Reviewing a minibinder against a Pseudomonas acetyltransferase

The target is an acetyltransferase from Pseudomonas, and the stretch used here may be only one domain of it. Enzymes of this kind move an acetyl group from acetyl-CoA onto another molecule. The binder is a minibinder of 88 residues, built mostly from helices. Nothing here was measured in a laboratory: the structures, and the effects on binding alike, are the output of a prediction model.

Target sequence: MHRLIQDFTQPHTDFLVWANGRNSLEDARANLQTAVDNFNADQNEYKFLIIDNSCDALVGCISLFIRDLRIPHLEIGYWIGTDSMGKGYASEACALVRDLAVEFFNAKRIDLTTARRNTRSINVAERCGFECEAVLSNARVDNAGVVDDTCVYVFKGASR
Starting binder sequence: EPDFFRDFAKNEKGLQTAIALLELMIRSLRRQNPLSPEERRRLERMLDRLEALQRELEDGDVDEDEREEIIEALEEIREELQEIIREQ

In silico complex, binder last:
Amino acid sequence: MHRLIQDFTQPHTDFLVWANGRNSLEDARANLQTAVDNFNADQNEYKFLIIDNSCDALVGCISLFIRDLRIPHLEIGYWIGTDSMGKGYASEACALVRDLAVEFFNAKRIDLTTARRNTRSINVAERCGFECEAVLSNARVDNAGVVDDTCVYVFKGASR
Amino acid sequence: EPDFFRDFAKNEKGLQTAIALLELMIRSLRRQNPLSPEERRRLERMLDRLEALQRELEDGDVDEDEREEIIEALEEIREELQEIIREQ
């Protein structure tokens, strides 16, 4: 837990609340923590830590970006630690932050962008009700320097 | 429609998160839009209120009545923020 928090350059901590349907936060054993991302950015970002309540393990991060409040248009970005992949953490966190964006911010549009070859992230987006709106050819480079496409997944919130 | 704000803010951690999200909204609004002097003063008053509420939570021992007062204050700030956003 603390090792990953130290990688974010300041002592602020993020909290992610795991909501299990109708149970309240009082049933959760993990602390609610909120981290302020101090990357010297006016990035309009709120970063949550993803913590497995059963063992208090930090398994990843998920961020909510404010893109344009007049719409409102927000964006979700996340990462899961390699040893924690494939366990449903990303889908649960994405659904919670999606709902936060809709209910707290009245989001009309939430973006989630990912590499076309990132099939795990694509599956997360689709399970959370995002639909692919665009594929941007040759729009990114992976860590190995290989060119890939960017998929733009969109969730459209409460619009009448 | 469900009262998400009240459910979200049931405990001290949720209240702290709500304060941080409102502060983020204010910062984002100031960055994204040129604001009139009146709009700037309204946002500054909201930030002052949010800072006072955060200090109250940090001082500890917030009882149920005080928590309810904080929730109501945060809801008022959120509503006023939404009005300013709609005016943009």
């Amino acid at each position: 837990m603390h090792r990953l928090i130290q990688d974010f350059t300041q002592p602020h901590t993020d909290f992610l609340v795991w909501a299990n349907g109708r149970n309240s936060l009082e049933d959760a054993r993990a602390n609610l923590q909120t981290a302020v991302d101090n990357f010297n950015a006016d990035q309009n970002e709120y970063k949550f830590l993803i913590i497995d309540n059963s063992c208090d393990a930090l398994v990843g991060c998920i961020s909510l970006f404010i893109r344009d409040l007049r719409i409102p248009h927000l964006e979700i970005g996340y990462w899961i630690g390699t040893d924690s992949m494939g366990k449903g953490y990303a889908s649960e966190a994405c659904a919670l932050v999606r709902d936060l964006a809709v209910e707290f911010f009245n989001a009309k549009r939430i973006d989630l962008t990912t590499a076309r070859r990132n099939t795990r992230s694509i599956n997360v987006a689709e399970r959370c009700g995002f639909e692919c709106e665009a594929v941007l050819s040759n729009a990114r480079v992976d860590n190995a320097g290989v060119v890939d496409d960017t998929c733009v997944y969109v969730f459209k919130g409460a619009s009448r | 429609e469900p009262d998400f704000f009240r459910d979200f803010a049931k405990n001290e951690k949720g209240l702290q998160t709500a304060i941080a999200l409102l502060e983020l909204m204010i910062r984002s609004l100031r960055r994204q839009n040129p604001l009139s002097p009146e709009e700037r003063r309204r946002l500054e008053r909201m930030l002052d209120r949010l800072e006072a509420l955060q200090r109250e939570l940090e001082d500890g021992d917030v009882d149920e009545d005080e928590r309810e007062e904080i929730i109501e204050a945060l809801e008022e700030i959120r509503e006023e923020l939404q009005e300013i956003i709609r005016e943009q």

In the modelled complex, the starting design lays its first two helices over a largely greasy face of the target. Binder helix 2 does most of the work. Its L21 and L24 sit around the target's Y46, with L24 also against I66 and L21 reaching L100, F104 and F105. M25 and L22 cover the target's phenylalanines, and A20 and T17 rest on Y46. Binder helix 1 adds F4, F5 and F8 along L100, E103 and F104. Polar contacts frame this patch: binder S28 hydrogen-bonds to N44, R31 forms a salt bridge with D42, and the side chain of Q32 bonds to the backbone of R67 and L69. At the far end, I85 in helix 4 meets L69 and Q88 meets R70. One feature looks awkward, since binder E1 lies near target E103, a residue of the same charge. This design is the first baseline.

The first candidate carries E1S + A18V + M25W. Here the trio lowers predicted binding by a wide margin, and the baseline stays. S1 removes the like charge but hardly reaches E103. V18, larger than the alanine that only grazed F104, now rests against that ring, and W25 adds L69 to the F104 and F105 contacts of the methionine. Around them the pose shifts: T17 leaves Y46, L24 leaves N44, and Q32 gives up its bond to the backbone of R67, though it now touches L69. Those losses may outweigh the added bulk, but the three substitutions cannot be judged separately.

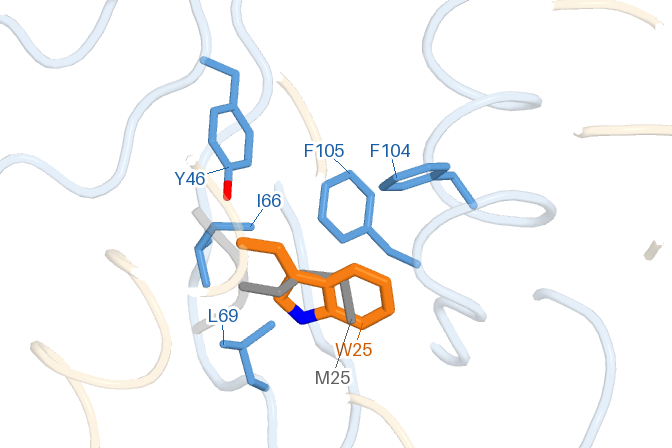
Close-up of M25W, with the old side chain gray, the new one orange and the target's Y46, I66, L69, F104 and F105 blue. Each close-up shows one of several predicted models, with close polar atoms joined by dashes; a bond that most other predictions lack is treated as absent in the text.

The next candidate carries G14R + A20P + L22V. From what the model says, the set likely diminishes binding, so the baseline is kept. P20 still touches the target's Y46 and V22 still touches F104, while R14 comes only loosely near target residues Q6 and D7. F4 even gains D99, and Q32 gains a bond to the backbone of I66. The contact list therefore does not show the problem. One plausible cause is the proline, which fits poorly inside a helix, but it was not tested alone.

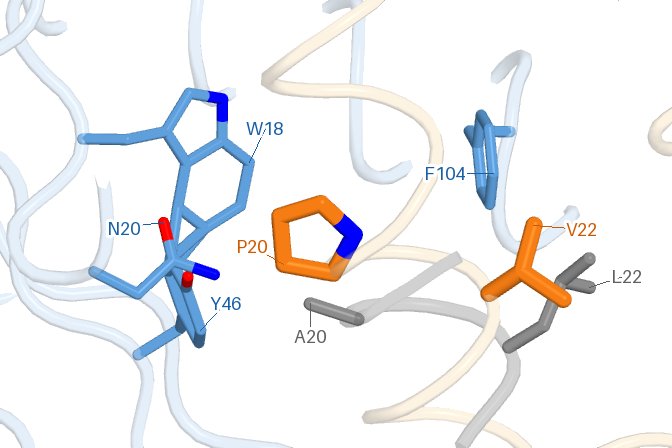
Close-up of A20P and L22V, with the target's W18, N20, Y46 and F104.

The next candidate carries a single substitution, F8Q, in binder helix 1. Affinity for the target after F8Q is predicted to be strongly reduced, and the baseline is unchanged. The phenylalanine sits against the target's L100. For the glutamine, the model finds no placement it can trust, so the new contacts cannot be read. The likely reason is polarity: an amide is a weak substitute for an aromatic ring beside a leucine.

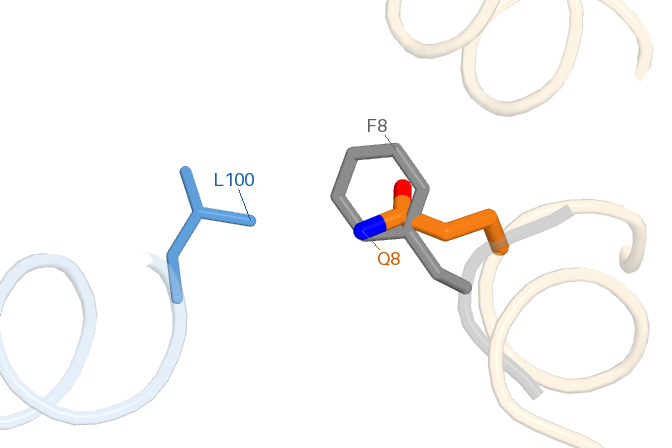
Close-up of F8Q, the variant laid onto the earlier design's pose, with the target's L100.

The next candidate carries L24K + I85F. Binding to the target after L24K + I85F is reduced, tentatively, and by a large predicted margin; the baseline stays. L24 had been in the middle of the interface, touching N44, E45, Y46 and I66, while I85 touched L69 from helix 4. Neither replacement is placed reliably. A charged lysine probably suits the greasy surface of Y46 and I66 less well than leucine does, although the change at 85 may share the blame.

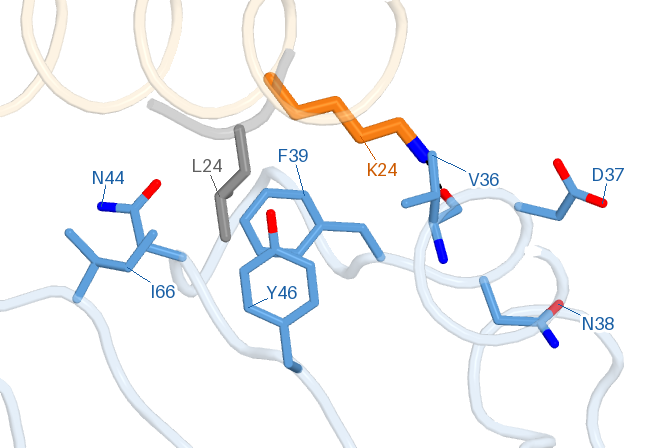
Close-up of L24K, with the target's V36, D37, N38, F39, N44, Y46 and I66.

The next candidate carries A18E alone, on the face of helix 2 that lies near the target's F104. A18E may render the binder, relative to the baseline, much less potent at binding the target, as the model sees it, and it is not adopted. The alanine makes only light contact with F104. The glutamate has no dependable position in the model. A side chain that is both larger and negatively charged is probably unwelcome beside that phenylalanine.

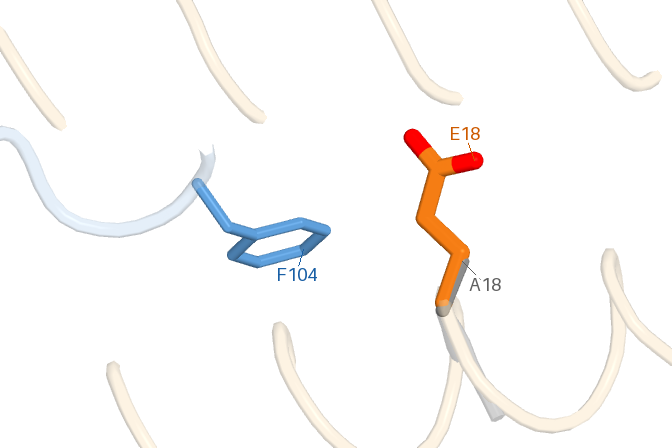
Close-up of A18E, the variant laid onto the earlier design's pose, with the target's F104.

The next candidate carries Q32D, near the end of helix 2. Here Q32D sharply lowers predicted binding, and the baseline is retained. The glutamine side chain had hydrogen-bonded to the target backbone at R67 and L69. The aspartate is not placed with any certainty, so those bonds can no longer be counted on. Aspartate is shorter and carries a charge, which probably makes it a poor stand-in for the longer, neutral amide.

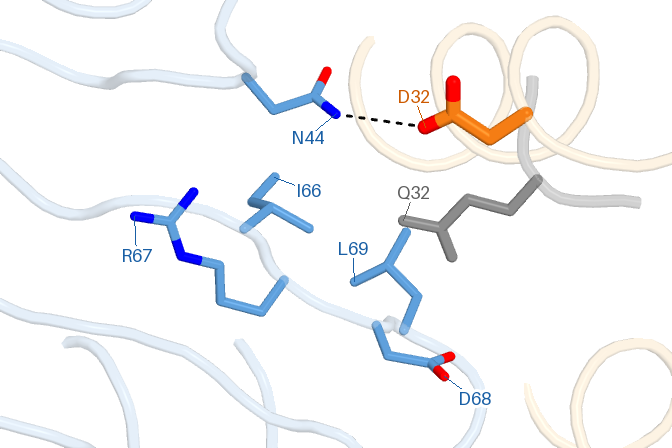
Close-up of Q32D, with the target's N44, I66, R67, D68 and L69.

The next candidate carries N11D + L24F + N33F. From what the model says, this combination likely enhances binding, and it becomes the new baseline. F24 keeps every contact of the old leucine, with N44, E45, Y46 and I66, and adds F105. F33, in the loop after helix 2, rests on R70, which the asparagine had only grazed. Residue 11 touches nothing before or after. Elsewhere L29 gains L69, and Q32 trades its bond to the backbone of R67 for one to I66, while F4 leaves L100 and T17 leaves Y46. Greater aromatic surface is a reasonable explanation, but this result alone cannot divide the credit.

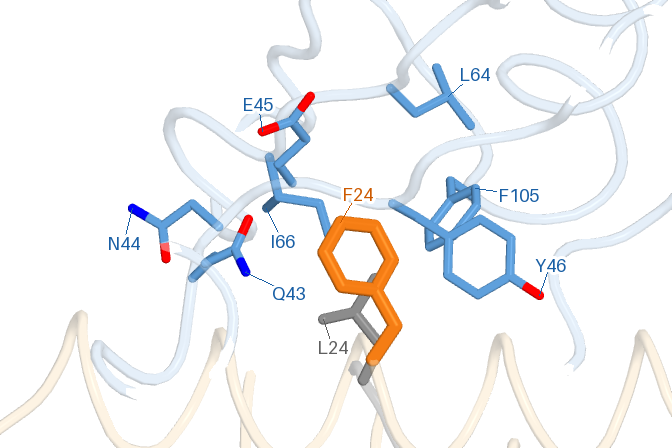
Close-up of L24F, with the target's Q43, N44, E45, Y46, L64, I66 and F105.

The next candidate carries F24L, which returns that one position to leucine and leaves D11 and F33 in place. Affinity for the target after F24L is predicted to be strongly reduced, so F24 stays in the baseline. The leucine touches F39, Y46 and I66 but loses N44, E45 and F105. Its neighbors L21 and L22 also lose F105 and F104 respectively. F4 regains L100, A18 meets F104 and Q32 meets L69, yet this does not compensate. In this setting the larger aromatic side chain appears to matter a great deal, which isolates position 24 as important to the baseline.

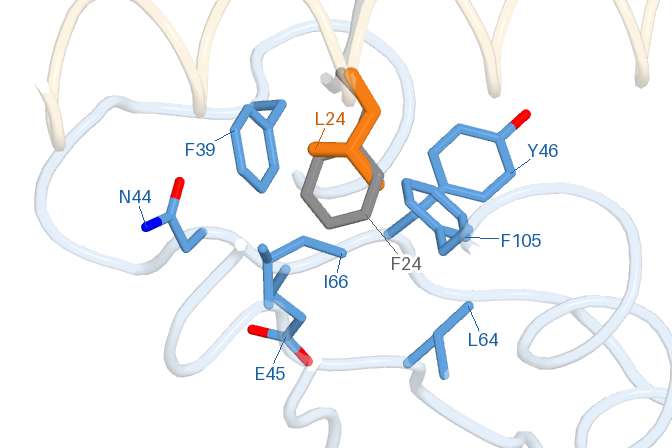
Close-up of F24L, with the target's F39, N44, E45, Y46, L64, I66 and F105.

The next candidate carries M25Y, one residue along helix 2. Binding to the target after M25Y is improved, tentatively, in the model's estimate, and the substitution is carried forward. The methionine touched F104 and F105; the tyrosine touches both and adds L69. F4 returns to L100, R31 gains a hydrogen bond to N44, and Q32 meets L69. In exchange, L29 leaves L69 and R78 loses its bond to the backbone of F104. An aromatic ring probably suits this cluster of phenylalanines. The earlier tryptophan reached the same three residues, but it came with two other changes, so the two results are not a clean comparison.

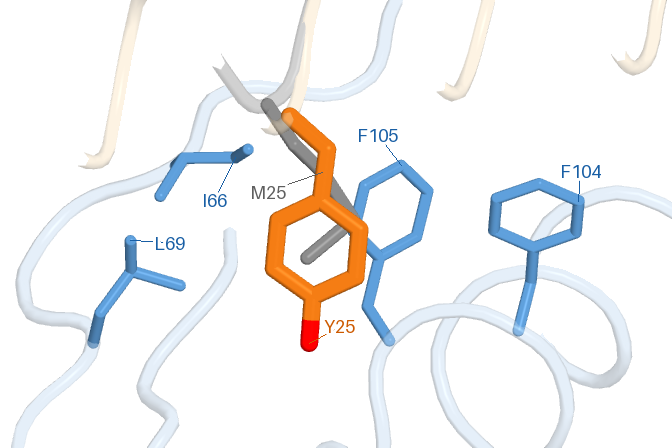
Close-up of M25Y, with the target's I66, L69, F104 and F105.

The next candidate carries G14D, at the start of helix 2. G14D may render the binder, relative to the baseline, less potent at binding the target, according to the prediction, and the glycine is kept. Neither residue has a lasting contact with the target, and no other contact is seen to change. The interface gives no explanation for this loss.

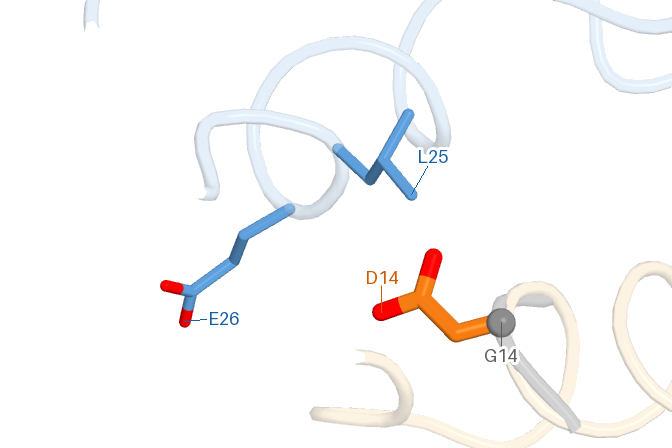
Close-up of G14D, the old binder laid onto the new pose, with the target's L25 and E26.

The next candidate carries A9Y + E12P, one in helix 1 and the other in the loop that follows. Here the pair raises predicted binding, and both substitutions join the baseline. Neither position touches the target before or after. The one recorded gain is that F5, nearby in helix 1, now also rests against E103. That is a thin basis for an explanation, and the pair does not show which member helps.

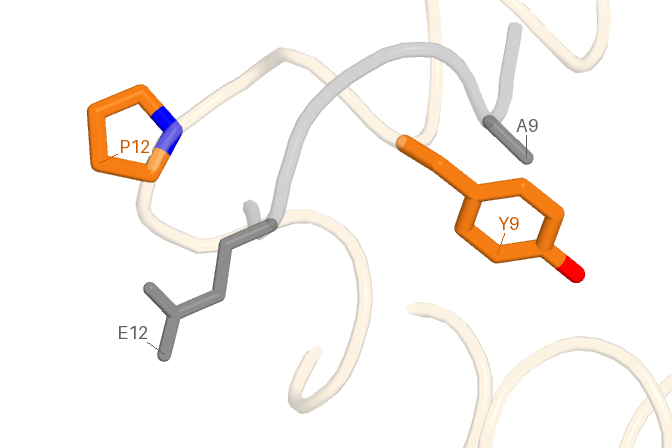
Close-up of A9Y and E12P, with no target residue near enough to be drawn.

The next candidate carries L29M + Q82N. From what the model says, this pair likely diminishes binding, and the baseline holds. Locally the changes look favorable: M29 settles on L69, which the leucine only brushed, and N82 hydrogen-bonds to N106, where the glutamine had loose contact with F104 and N106. However, the pose shifts and R78 loses its bond to the backbone of E103. The loss of that polar contact may contribute, though the two substitutions remain entangled.

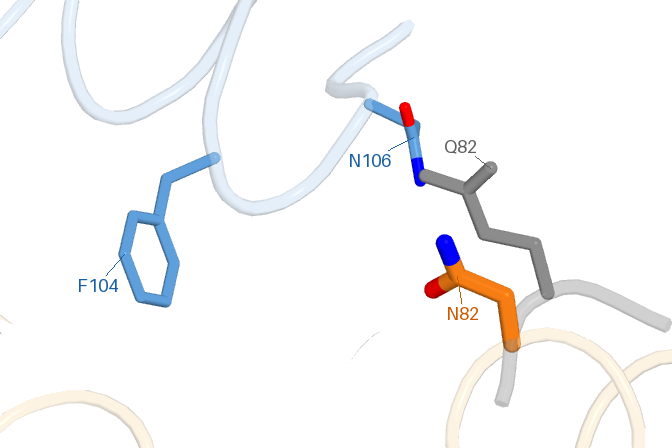
Close-up of Q82N, with the target's F104 and N106.

The next candidate carries E23L + R27N + D48A. Affinity for the target after these three substitutions is predicted to be unchanged, and they are not adopted. Positions 23 and 48 are clear of the target in either form. R27 lightly touched N40 and A41, and N27 touches neither. R31 also loses its packing against Q43. The contacts given up were mostly slight, which fits the flat outcome.

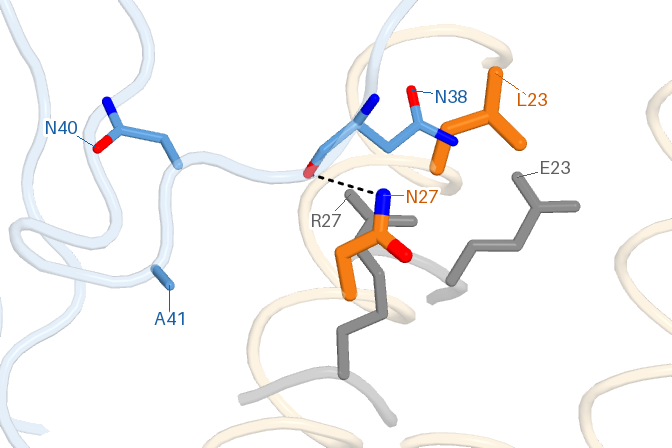
Close-up of R27N and E23L, with the target's N38, N40 and A41.

The next candidate carries R27N + S28A + E80D. Binding to the target after this set is improved, tentatively, as modelled, and all three become part of the baseline. N27 again gives up the light contact with N40 and A41. A28 rests on I66, just as the serine did, and position 80 in helix 4 has no contact in either form. Removing a polar hydroxyl beside an isoleucine may help, but the pose also shifts and S28A was not tried alone.

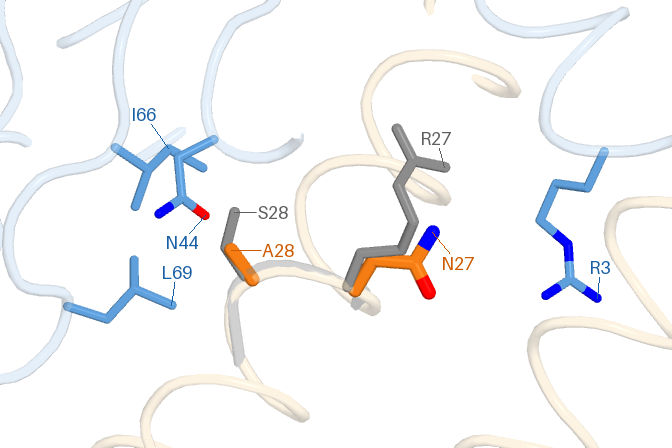
Close-up of S28A and R27N, the old binder laid onto the new pose, with the target's R3, N44, I66 and L69.

The next candidate carries L22F + F24L + Y25P, three neighbors on helix 2. The trio may render the binder, relative to the baseline, less potent at binding the target, the model suggests, and it is set aside. F22 still touches F104. L24 now meets L32, Y46, L100 and F105, with its own backbone bonded to Y46, but it loses N44, E45 and I66. P25 keeps F104 and F105 and drops L69. The binder takes up a different pose altogether. A proline within the helix may be part of the cause, as may the lost aromatic rings, and the trio does not separate them.

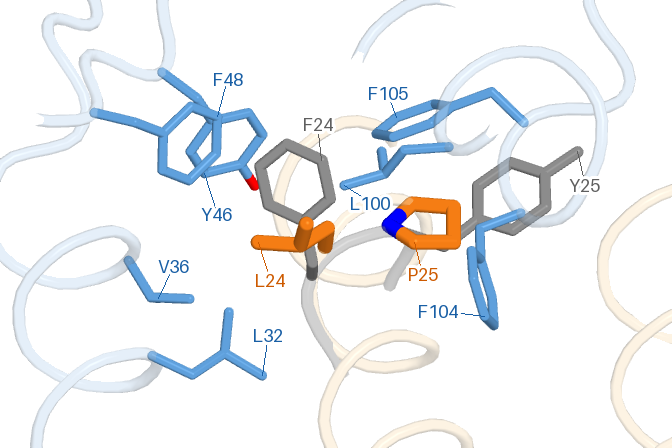
Close-up of F24L and Y25P, the old binder laid onto the new pose, with the target's L32, V36, Y46, F48, L100, F104 and F105.

The next candidate carries L47R, in binder helix 3. Here L47R keeps predicted binding steady, and the baseline keeps its leucine. Neither side chain has a lasting contact with the target. The pose moves a little, but a position this far from the interface probably has little direct influence on it.

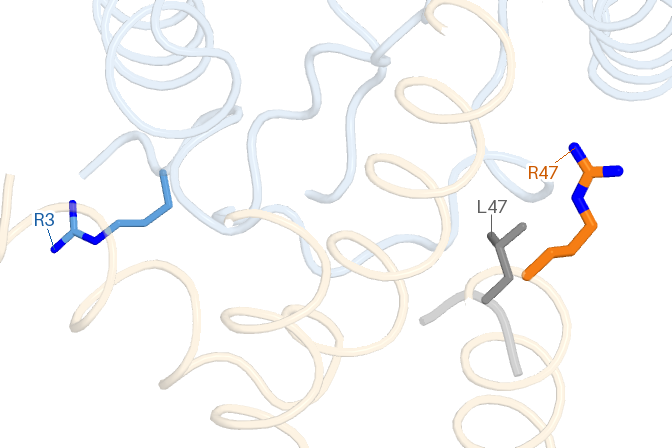
Close-up of L47R, with the target's R3.

The next candidate carries A18I + F24S. From what the model says, the pair likely diminishes binding, and by a large margin, so the baseline stands. F24 had covered N44, E45, Y46, I66 and F105, and A18 had grazed F104. Neither new side chain is placed reliably. Serine is small and polar, so it probably cannot replace the broad aromatic surface at 24, though the bulkier isoleucine at 18 may also do harm.

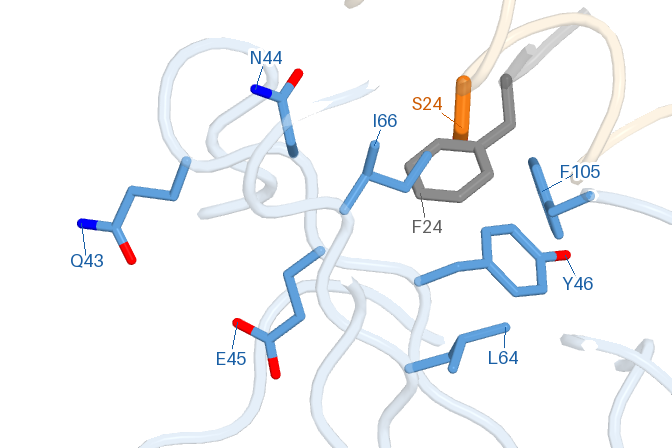
Close-up of F24S, with the target's Q43, N44, E45, Y46, L64, I66 and F105.

The next candidate carries A20I, in the middle of helix 2. Affinity for the target after A20I is predicted to be strongly reduced, and the alanine remains. Both side chains rest on the target's Y46, so the contact itself does not explain the drop. The isoleucine is much larger, and crowding against that tyrosine is a plausible cause.

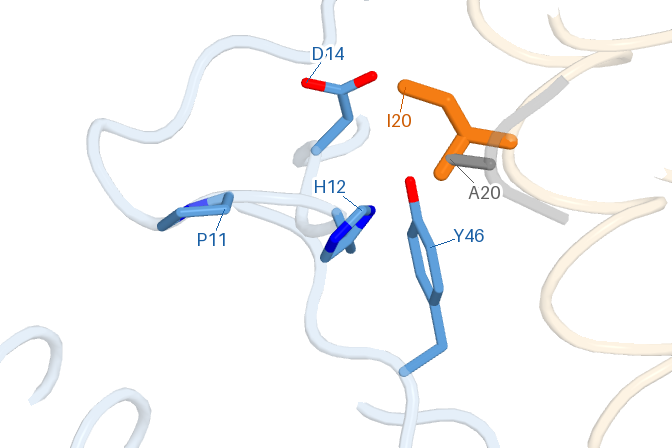
Close-up of A20I, with the target's P11, H12, D14 and Y46.

The best design overall is the baseline that took in R27N + S28A + E80D. Relative to the start it carries A9Y, N11D, E12P, L24F, M25Y, R27N, S28A, N33F and E80D, and its predicted binding is far better.

Final binder sequence: EPDFFRDFYKDPKGLQTAIALLEFYINALRRQFPLSPEERRRLERMLDRLEALQRELEDGDVDEDEREEIIEALEEIREDLQEIIREQ

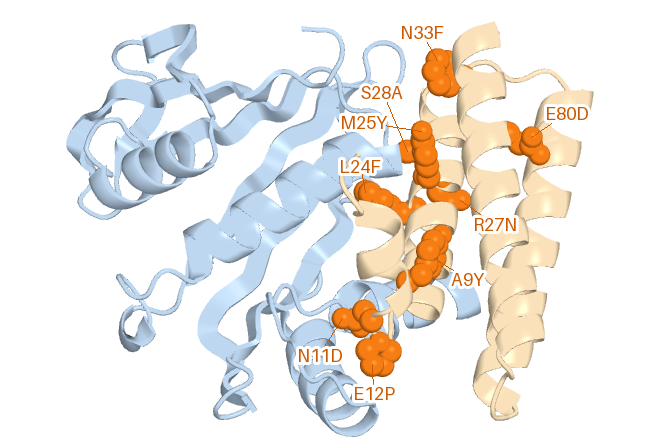
The whole final complex, with the target pale blue, the binder pale orange and the side chains that differ from the start shown as orange spheres.

What this target wants from a binder, as far as the predictions favor anything, is a helix that lays aromatic and greasy side chains over Y46, I66, L69, L100, F104 and F105. Position 24 carries the clearest lesson. Phenylalanine is favored there, leucine alone costs a great deal, and lysine and serine appear only in losing combinations. Position 25 favors tyrosine over methionine, while tryptophan and proline there came in groups that lost. L21, L22, F4 and F5 complete the greasy cover in the final model, and an aromatic residue at 8 is favored over a polar one.

Small residues matter just as much where the helix comes close. Alanine is the safe choice at 20, where isoleucine alone is costly, and at 18, where glutamate alone is costly and larger greasy residues appear only in losing sets. Alanine at 28 and phenylalanine at 33 belong to winning groups, so they are reasonable choices without being proven contributors.

At the edges, the predictions favor polar side chains that can bond to the target: Q32 to the backbone of I66 and L69, R31 to Q43 and N44, and R78 to the backbone of E103. Of these, only Q32 was substituted, and the shorter, charged aspartate was a poor replacement. What to avoid is charge against the greasy patch, bulk at the tight alanines and, more tentatively, proline inside helix 2. Glycine at 14 is also worth keeping, even though its contacts do not say why.